# Mutating a nanobody against a YopX protein domain-containing protein

The target was a YopX protein domain-containing protein, possibly just one domain of it: MKQIRLGDFIEVTERLDQESFFGQLIDIAPCIWARGDFLRLVDDAGNEVQVNTVNIDMINGTVVGEIIRNAHGFMYCEEKI

The starting nanobody, numbered sequentially along its chain, was: QVQLVETGGGLVQPGGSLKLSCAASGSTGIFSAMGWYRQAPGKQRELVATMYRNGVSFSEDSVKGRFTISRDNAKNTVYLQMNSLKPEDTAVYYCNAWNRSSGPDGYWGQGTQVTVSS

Predicted starting complex, target first:
Amino acid sequence: MKQIRLGDFIEVTERLDQESFFGQLIDIAPCIWARGDFLRLVDDAGNEVQVNTVNIDMINGTVVGEIIRNAHGFMYCEEKI
Amino acid sequence: QVQLVETGGGLVQPGGSLKLSCAASGSTGIFSAMGWYRQAPGKQRELVATMYRNGVSFSEDSVKGRFTISRDNAKNTVYLQMNSLKPEDTAVYYCNAWNRSSGPDGYWGQGTQVTVSS
Repeated sequence: MKQIRLGDFIEVTERLDQESFFGQLIDIAPCIWARGDFLRLVDDAGNEVQVNTVNIDMINGTVVGEIIRNAHGFMYCEEKI
Repeated sequence: QVQLVETGGGLVQPGGSLKLSCAASGSTGIFSAMGWYRQAPGKQRELVATMYRNGVSFSEDSVKGRFTISRDNAKNTVYLQMNSLKPEDTAVYYCNAWNRSSGPDGYWGQGTQVTVSS
């Protein structure tokens, strides 16, 4: 699994529309109303973006299998066939 | 080849001030973000502050009101004005600069030591 920490820059691709953006991770919190965690990112133009992990298809070009929040940010692994 | 050089670290007493500077050389453009991270002995690196190309900035809660980040885009330089320093601010401070061409890790400096002690 790969660790992403607060302050790291990542490329995120969302499942539904396959839109991608670059962002710096500034916070992560559990969603208390639904499944997943909310990532708070600032994109390369300086705008805040919030993404639920259940809507993430790829991180840094890797199709995501699992995302696990921890004290430093989150860990993720490649989806296995 | 991009190189980042941090200066301005040192030993200060609690309540003192320091100003860190980080100059980037070898870049052909303005970085989308330049920022400061710190790592204390036995701890993981943590984000301190970032300033984006558009002038927006972010600072972690423990330094808000005490630390101020600024940039001089013409010099490819980022600064961190550190006021009201506390012993818990003791760490190696690293500069990072990021744009799309740097890859996910961006470019890192070698760090400058800040020690706050009586």

All structures here were modelled, so every effect on binding is a prediction, not a measurement.

Step 1. Ala33→Lys + Val56→Thr made a far poorer predicted binder than the starting design, with no reliable pose on the target. In the nanobody's CDR1, Ala33 had rested against the target's Phe9, while Val56 in CDR2 had only grazed the target's Gly46. A long, charged lysine probably fitted badly where a methyl group had met an aromatic ring, though neither mutation was tested alone.

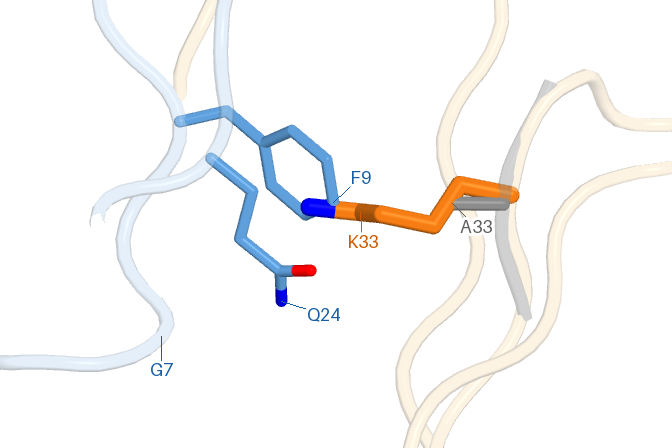
Ala33→Lys laid onto the earlier pose near target Gly7, Phe9 and Gln24, with the old side chain gray, the new one orange and target residues blue. Each close-up shows one of several predicted models, with close polar atoms joined by dashes; the discussion ignores those that don't recur across predictions.

Step 2. Thr50→Tyr + Phe58→Tyr + Asn96→Phe was predicted to destabilize the complex severely, and no convincing arrangement emerged. In CDR2, Thr50 had hydrogen-bonded to the target's Gln24 and Phe58 had lain against its Ile26; Asn96 in CDR3 had brushed its Phe9. All three side chains grew, so crowding was a plausible cause.

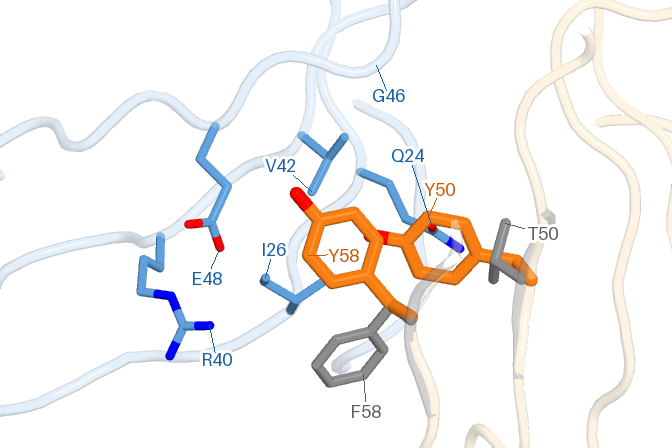
Thr50→Tyr and Phe58→Tyr laid onto the earlier pose near target Gln24, Ile26, Arg40 and Val42.

Step 3. With Tyr52→Pro + Trp98→Leu, the modelled interaction got much weaker and the pose became uncertain. Tyr52 in CDR2 had hydrogen-bonded to the target's Gln24 and covered its Val42 and Gly46, while Trp98 in CDR3 had spanned its Phe9, Phe22 and Asp44. Removing both aromatics probably cost much of the packing, and proline may also have strained the backbone.

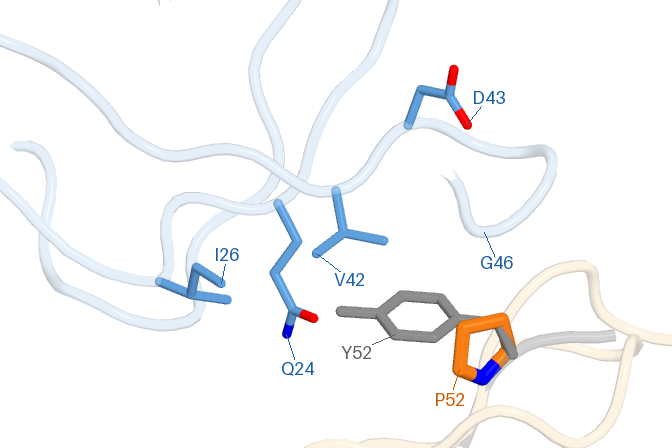
Tyr52→Pro laid onto the earlier pose near target Gln24, Val42 and Gly46.

Step 4. Ser32→Val + Arg100→His was far inferior by the score, leaving no dependable model of the complex. Both original residues had met the target's Asp44, Ser32 from CDR1 by packing and Arg100 from CDR3 through a salt bridge. Arg100 had also leaned on the target's Phe22. Histidine is shorter and mostly neutral, and valine is nonpolar, so the pair likely offered the carboxylate poorer company.

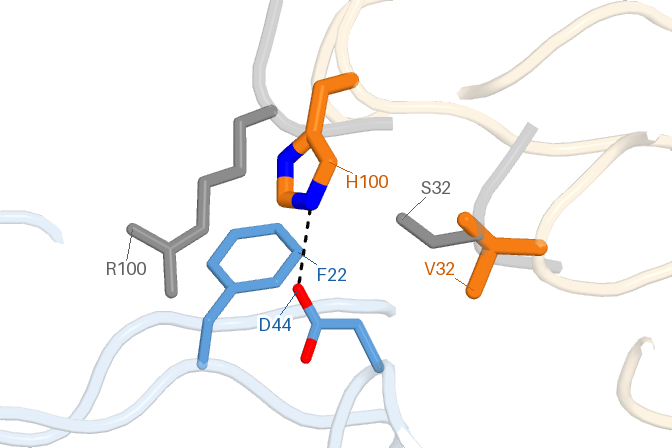
Arg100→His and Ser32→Val beside target Phe22 and Asp44.

Step 5. Tyr52→Phe + Phe58→Val + Pro104→Thr was predicted to boost binding, and this became the best design so far. Phe52 gave up the hydrogen bond to the target's Gln24 but packed against that residue and Phe9, as well as Val42 and Gly46. The smaller Val58 still reached the target's Ile26. In CDR3, Pro104 had skimmed only the target's Phe9, whereas Thr104 also brushed Ile10, Glu11 and Asn60. Framework Gln44 lost its packing on the target's His72. No single mutation could be credited.

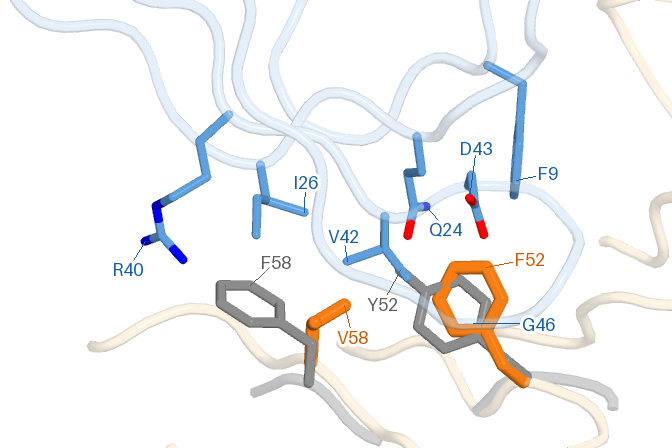
Tyr52→Phe and Phe58→Val among target Phe9, Gln24, Ile26, Val42 and Gly46.

Step 6. Phe52→Tyr + Val56→Ala left predicted binding about level with the best design so far, and was not kept. Tyr52 regained its hydrogen bond to the target's Gln24 and lost the packing on Phe9 and Gln24. Ala56, like valine, hardly met the target's Gly46. Either ring therefore seemed acceptable at position 52, which argued against Phe52 alone explaining the previous gain.

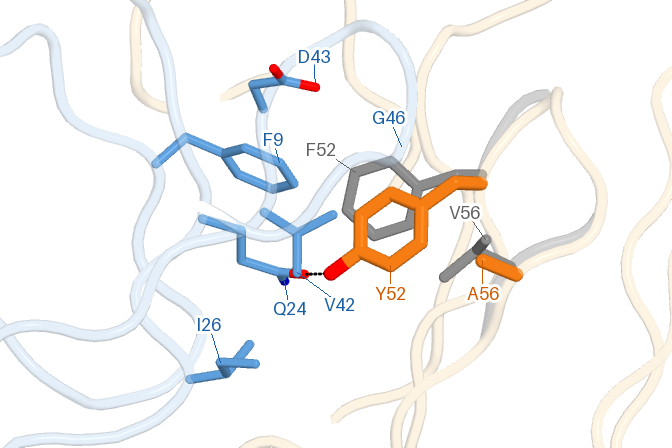
Phe52→Tyr and Val56→Ala near target Phe9, Gln24, Val42 and Gly46.

Step 7. Ala33→Leu + Trp98→Tyr gave a much poorer predicted binder whose placement was unresolved. Ala33 and Trp98 had both pressed on the target's Phe9. Leucine kept the nonpolar character but added bulk, while tyrosine offered a smaller ring to cover the target's Phe9, Phe22 and Asp44. Shape, and not just hydrophobicity, may have mattered here.

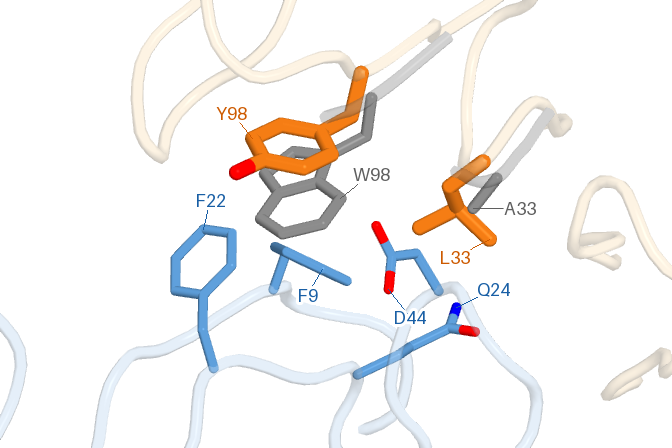
Trp98→Tyr and Ala33→Leu near target Phe9, Phe22, Gln24 and Asp44.

Step 8. Asn54→Leu + Trp98→Ile was predicted to diminish binding sharply, with no trustworthy pose. Asn54 in CDR2 had hydrogen-bonded to the backbone of the target's Ala45 and rested on its Gly46. A leucine side chain cannot make that bond, and isoleucine lacks the broad, flat face that Trp98 had presented to the target's phenylalanines. Either loss might have been enough.

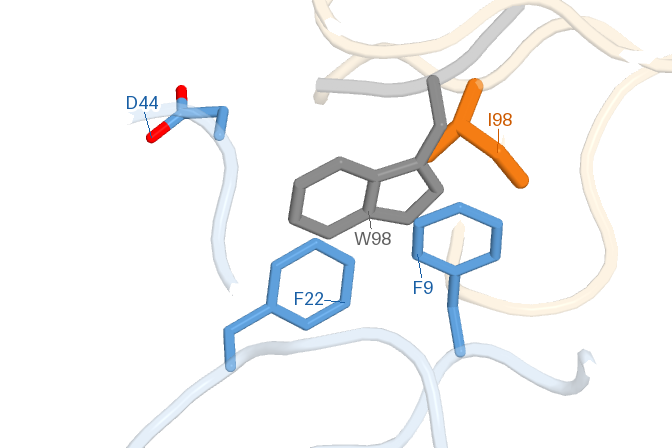
Trp98→Ile beside target Phe9, Phe22 and Asp44.

Step 9. Gly29→Phe + Val56→Lys was superior by the score, and both mutations were carried forward. Where Val56 had scarcely reached the target's Gly46, Lys56 lay along its Val42, Gly46 and Glu48 and formed a salt bridge with Glu48. Lysine suits such a site, with a hydrocarbon stem for packing and a positive tip for the acid. Position 29 in CDR1 had no lasting target contact before or after, making Lys56 the likelier, though unproven, source of the gain.

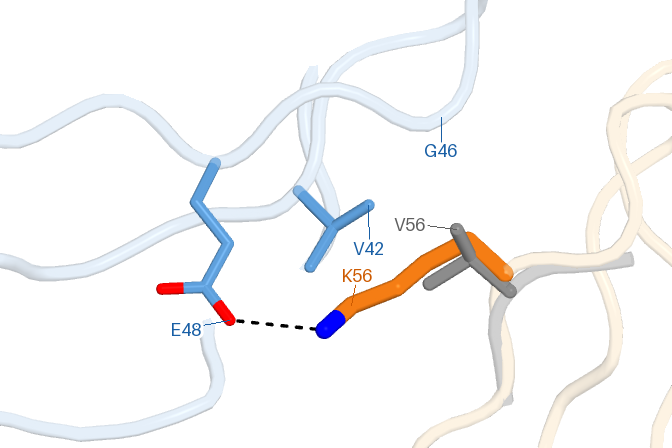
Val56→Lys beside target Val42, Gly46 and Glu48.

Step 10. The modelled interaction got far weaker with Ser32→Leu + Val58→Ile + Arg100→Ser, and no clear pose was found. Serine at position 100 could not replace arginine's salt bridge to the target's Asp44, and Leu32 put a greasy group where serine had met that same acid. Adding a methylene at position 58, by the target's Ile26, looked milder, but its effect could not be separated.

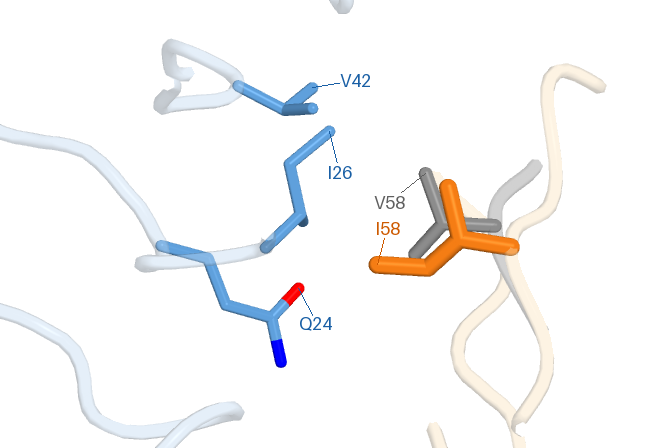
Val58→Ile near target Gln24, Ile26 and Val42.

Step 11. Ser32→Lys + Phe52→Ile was predicted to destabilize the complex greatly, leaving its geometry in doubt. A lysine near the target's Asp44 might seem attractive, but Arg100 already paired with that acid, and the space Ser32 had occupied may have been tight. Meanwhile, branched isoleucine probably could not reproduce the ring's packing on the target's Phe9, Gln24, Val42 and Gly46.

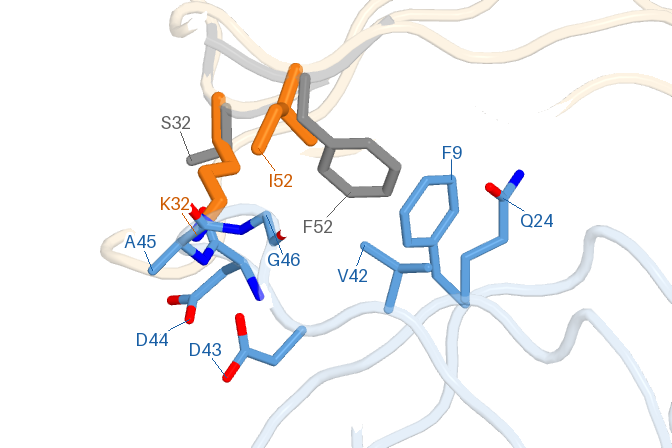
Phe52→Ile and Ser32→Lys laid onto the earlier pose near target Phe9, Gln24, Val42 and Asp44.

Step 12. Asn54→Lys + Lys56→Thr made a poorer predicted binder and was dropped. Lys54 hydrogen-bonded to the target's Asn47 in place of asparagine's contacts with Ala45 and Gly46. Thr56 packed on the target's Gly46 and bonded to its backbone, but lost Val42 and the salt bridge to Glu48. Ser32 and Gln44 also stopped packing on the target's Asp44 and Arg5, respectively. The new hydrogen bonds apparently did not repay these losses. Because a pose survived with Thr56, Lys33 became the stronger suspect in step 1.

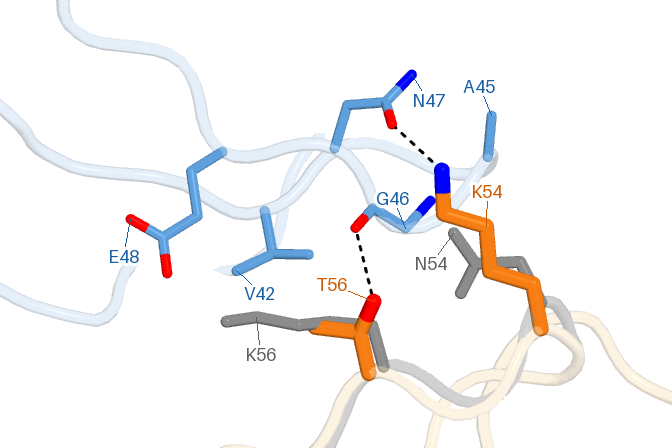
Lys56→Thr and Asn54→Lys near target Val42, Ala45, Gly46, Asn47 and Glu48.

Step 13. Thr28→Ser + Asn99→Asp was predicted to stabilize the complex, giving a new best design so far. Neither position 28 in CDR1 nor position 99 in CDR3 held a steady contact with the target, before or after. The contacts did not explain this gain.

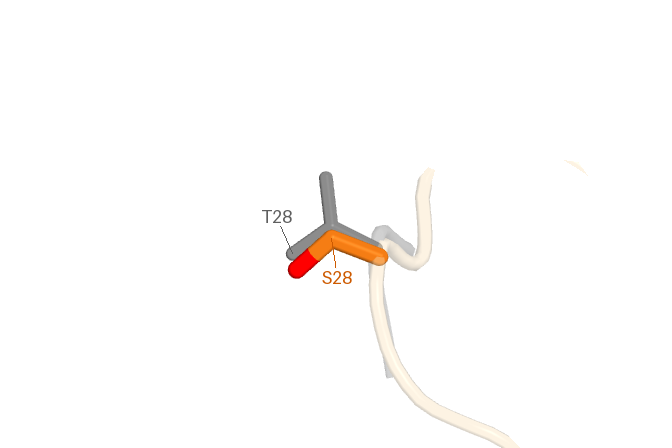
Thr28→Ser, with no target residue close enough to be drawn.

Step 14. Gly103→Phe + Thr104→Asp proved far inferior by the score and yielded no credible pose. In CDR3, Gly103 had just skirted the target's Phe22, and Thr104 was by then packed against its Phe9. Aspartate brought a negative charge toward that ring and the target's nearby Glu11, which may have been unfavorable. The bulky Phe103 might also have disturbed the loop.

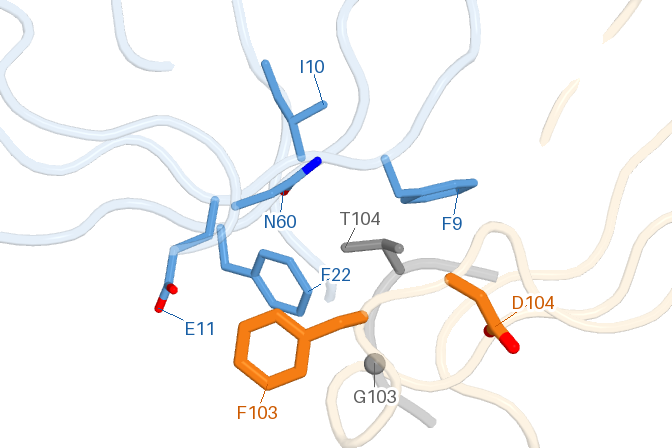
Thr104→Asp and Gly103→Phe near target Phe9, Glu11, Phe22 and Asn60.

Step 15. Phe52→Asn + Arg100→Pro weakened the modelled interaction drastically, and the nanobody had no settled placement. Small, polar asparagine was a poor stand-in for a ring packed between the target's Phe9 and Val42. Proline removed the charge that had paired with the target's Asp44, and may have reshaped CDR3 as well.

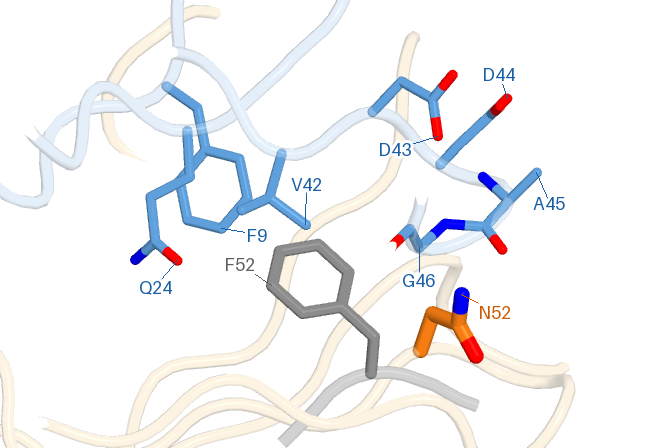
Phe52→Asn near target Phe9, Gln24, Val42 and Gly46.

Step 16. Ala33→Leu + Val58→Thr was predicted to diminish binding greatly, with the pose left undetermined. Threonine resembles valine in shape but brought a hydroxyl to the contact with the target's nonpolar Ile26. Leu33 fared badly here even with Trp98 intact, adding to the suspicion that there was little room beside the target's Phe9.

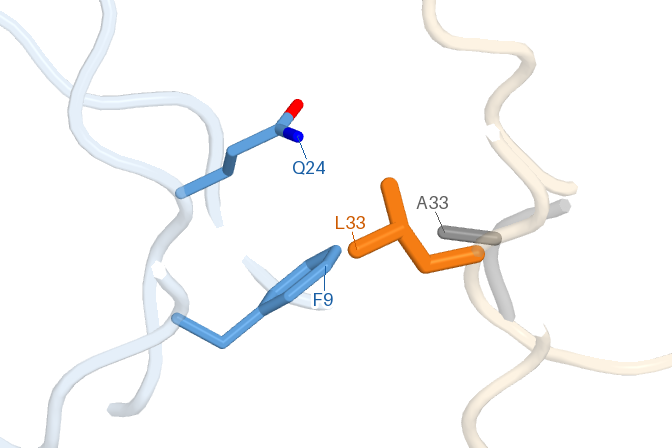
Ala33→Leu laid onto the earlier pose near target Phe9 and Gln24.

Step 17. A far poorer predicted binder, lacking a reliable pose, came from Thr50→Gln + Phe52→Ala. Both original residues had packed on the target's Gln24. Glutamine can form hydrogen bonds, but its extra length may have spoiled the geometry of the one Thr50 had made. Alanine left almost nothing of the ring that had also covered the target's Phe9, Val42 and Gly46.

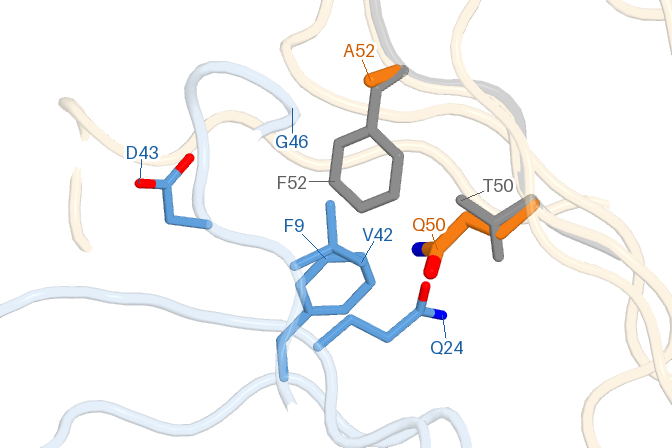
Phe52→Ala and Thr50→Gln laid onto the earlier pose near target Phe9, Gln24 and Val42.

Step 18. Ile30→Thr + Ser57→Thr + Gly103→Gln was roughly tied by the score and was not adopted. Positions 30 in CDR1 and 57 in CDR2 stayed without steady target contacts, and Gln103, like glycine, only grazed the target's Phe22. Thr104 gained packing on the target's Ile10, while Ser32 lost its packing on the target's Asp44. Position 103 could evidently accept a side chain, so the loss of glycine alone was unlikely to explain step 14.

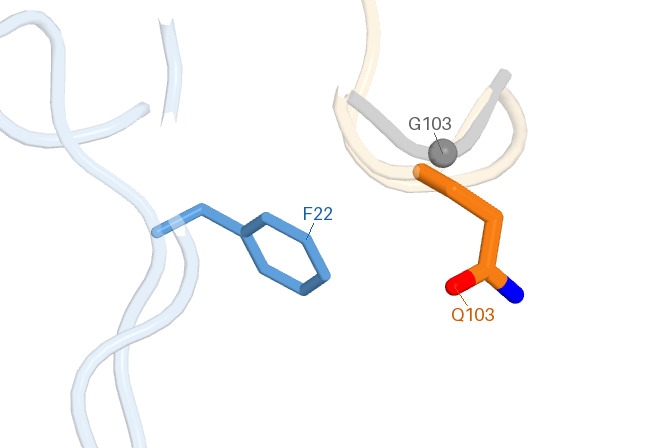
Gly103→Gln beside target Phe22.

Step 19. Thr50→Leu + Trp98→Phe was predicted to destabilize the complex badly, and no firm pose remained. Leucine lacked the hydroxyl with which Thr50 had bonded to the target's Gln24. Phenylalanine was still aromatic, but was perhaps too small to span the target's Phe9, Phe22 and Asp44 as tryptophan had.

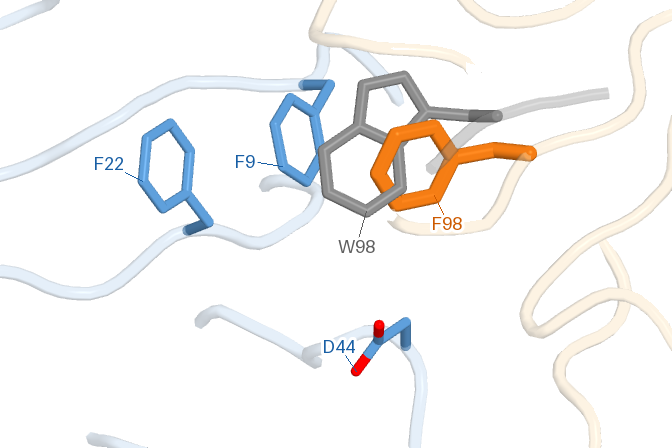
Trp98→Phe beside target Phe9, Phe22 and Asp44.

The best design overall was the one from step 13, carrying Thr28→Ser + Gly29→Phe + Tyr52→Phe + Val56→Lys + Phe58→Val + Asn99→Asp + Pro104→Thr. It was a far better predicted binder than the start, although its interface was modelled with only moderate confidence.

Its sequence was: QVQLVETGGGLVQPGGSLKLSCAASGSSFIFSAMGWYRQAPGKQRELVATMFRNGKSVSEDSVKGRFTISRDNAKNTVYLQMNSLKPEDTAVYYCNAWDRSSGTDGYWGQGTQVTVSS

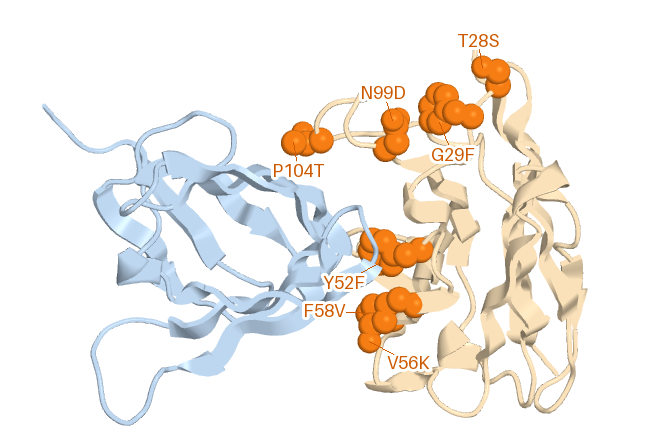
The whole final complex, with the target pale blue, the nanobody pale orange and the side chains that differ from the start as orange spheres.

What did this target want? The predictions favored aromatic packing around its Phe9, with tryptophan at nanobody position 98, also covering the target's Phe22, and phenylalanine or tyrosine at 52, against the target's Val42 and Gly46. They favored small neighbors: Ala33 and Thr104 on the target's Phe9, and Ser32 on its Asp44. Positive residues answered the target's acids, Arg100 pairing with Asp44, Lys56 with Glu48 and framework Arg45 with Asp8.

Short polar side chains supplied hydrogen bonds, from Thr50 to the target's Gln24 and from Asn54 to its Ala45 backbone, while nonpolar Val58 met its Ile26. The unchanged framework contributed too, with Tyr37 bonding to the target's Gly7 and Gln24, Leu47 resting on Gly7, and Gln44 bonding to Arg5.

The predictions disfavored designs that enlarged nanobody positions 32, 33 or 50, removed the ring at 52, replaced Asn54, Trp98 or Arg100, or combined a bulky residue at 103 with an acid at 104. Since every step changed more than one residue, these preferences were inferred from combinations and remained unproven for any single position.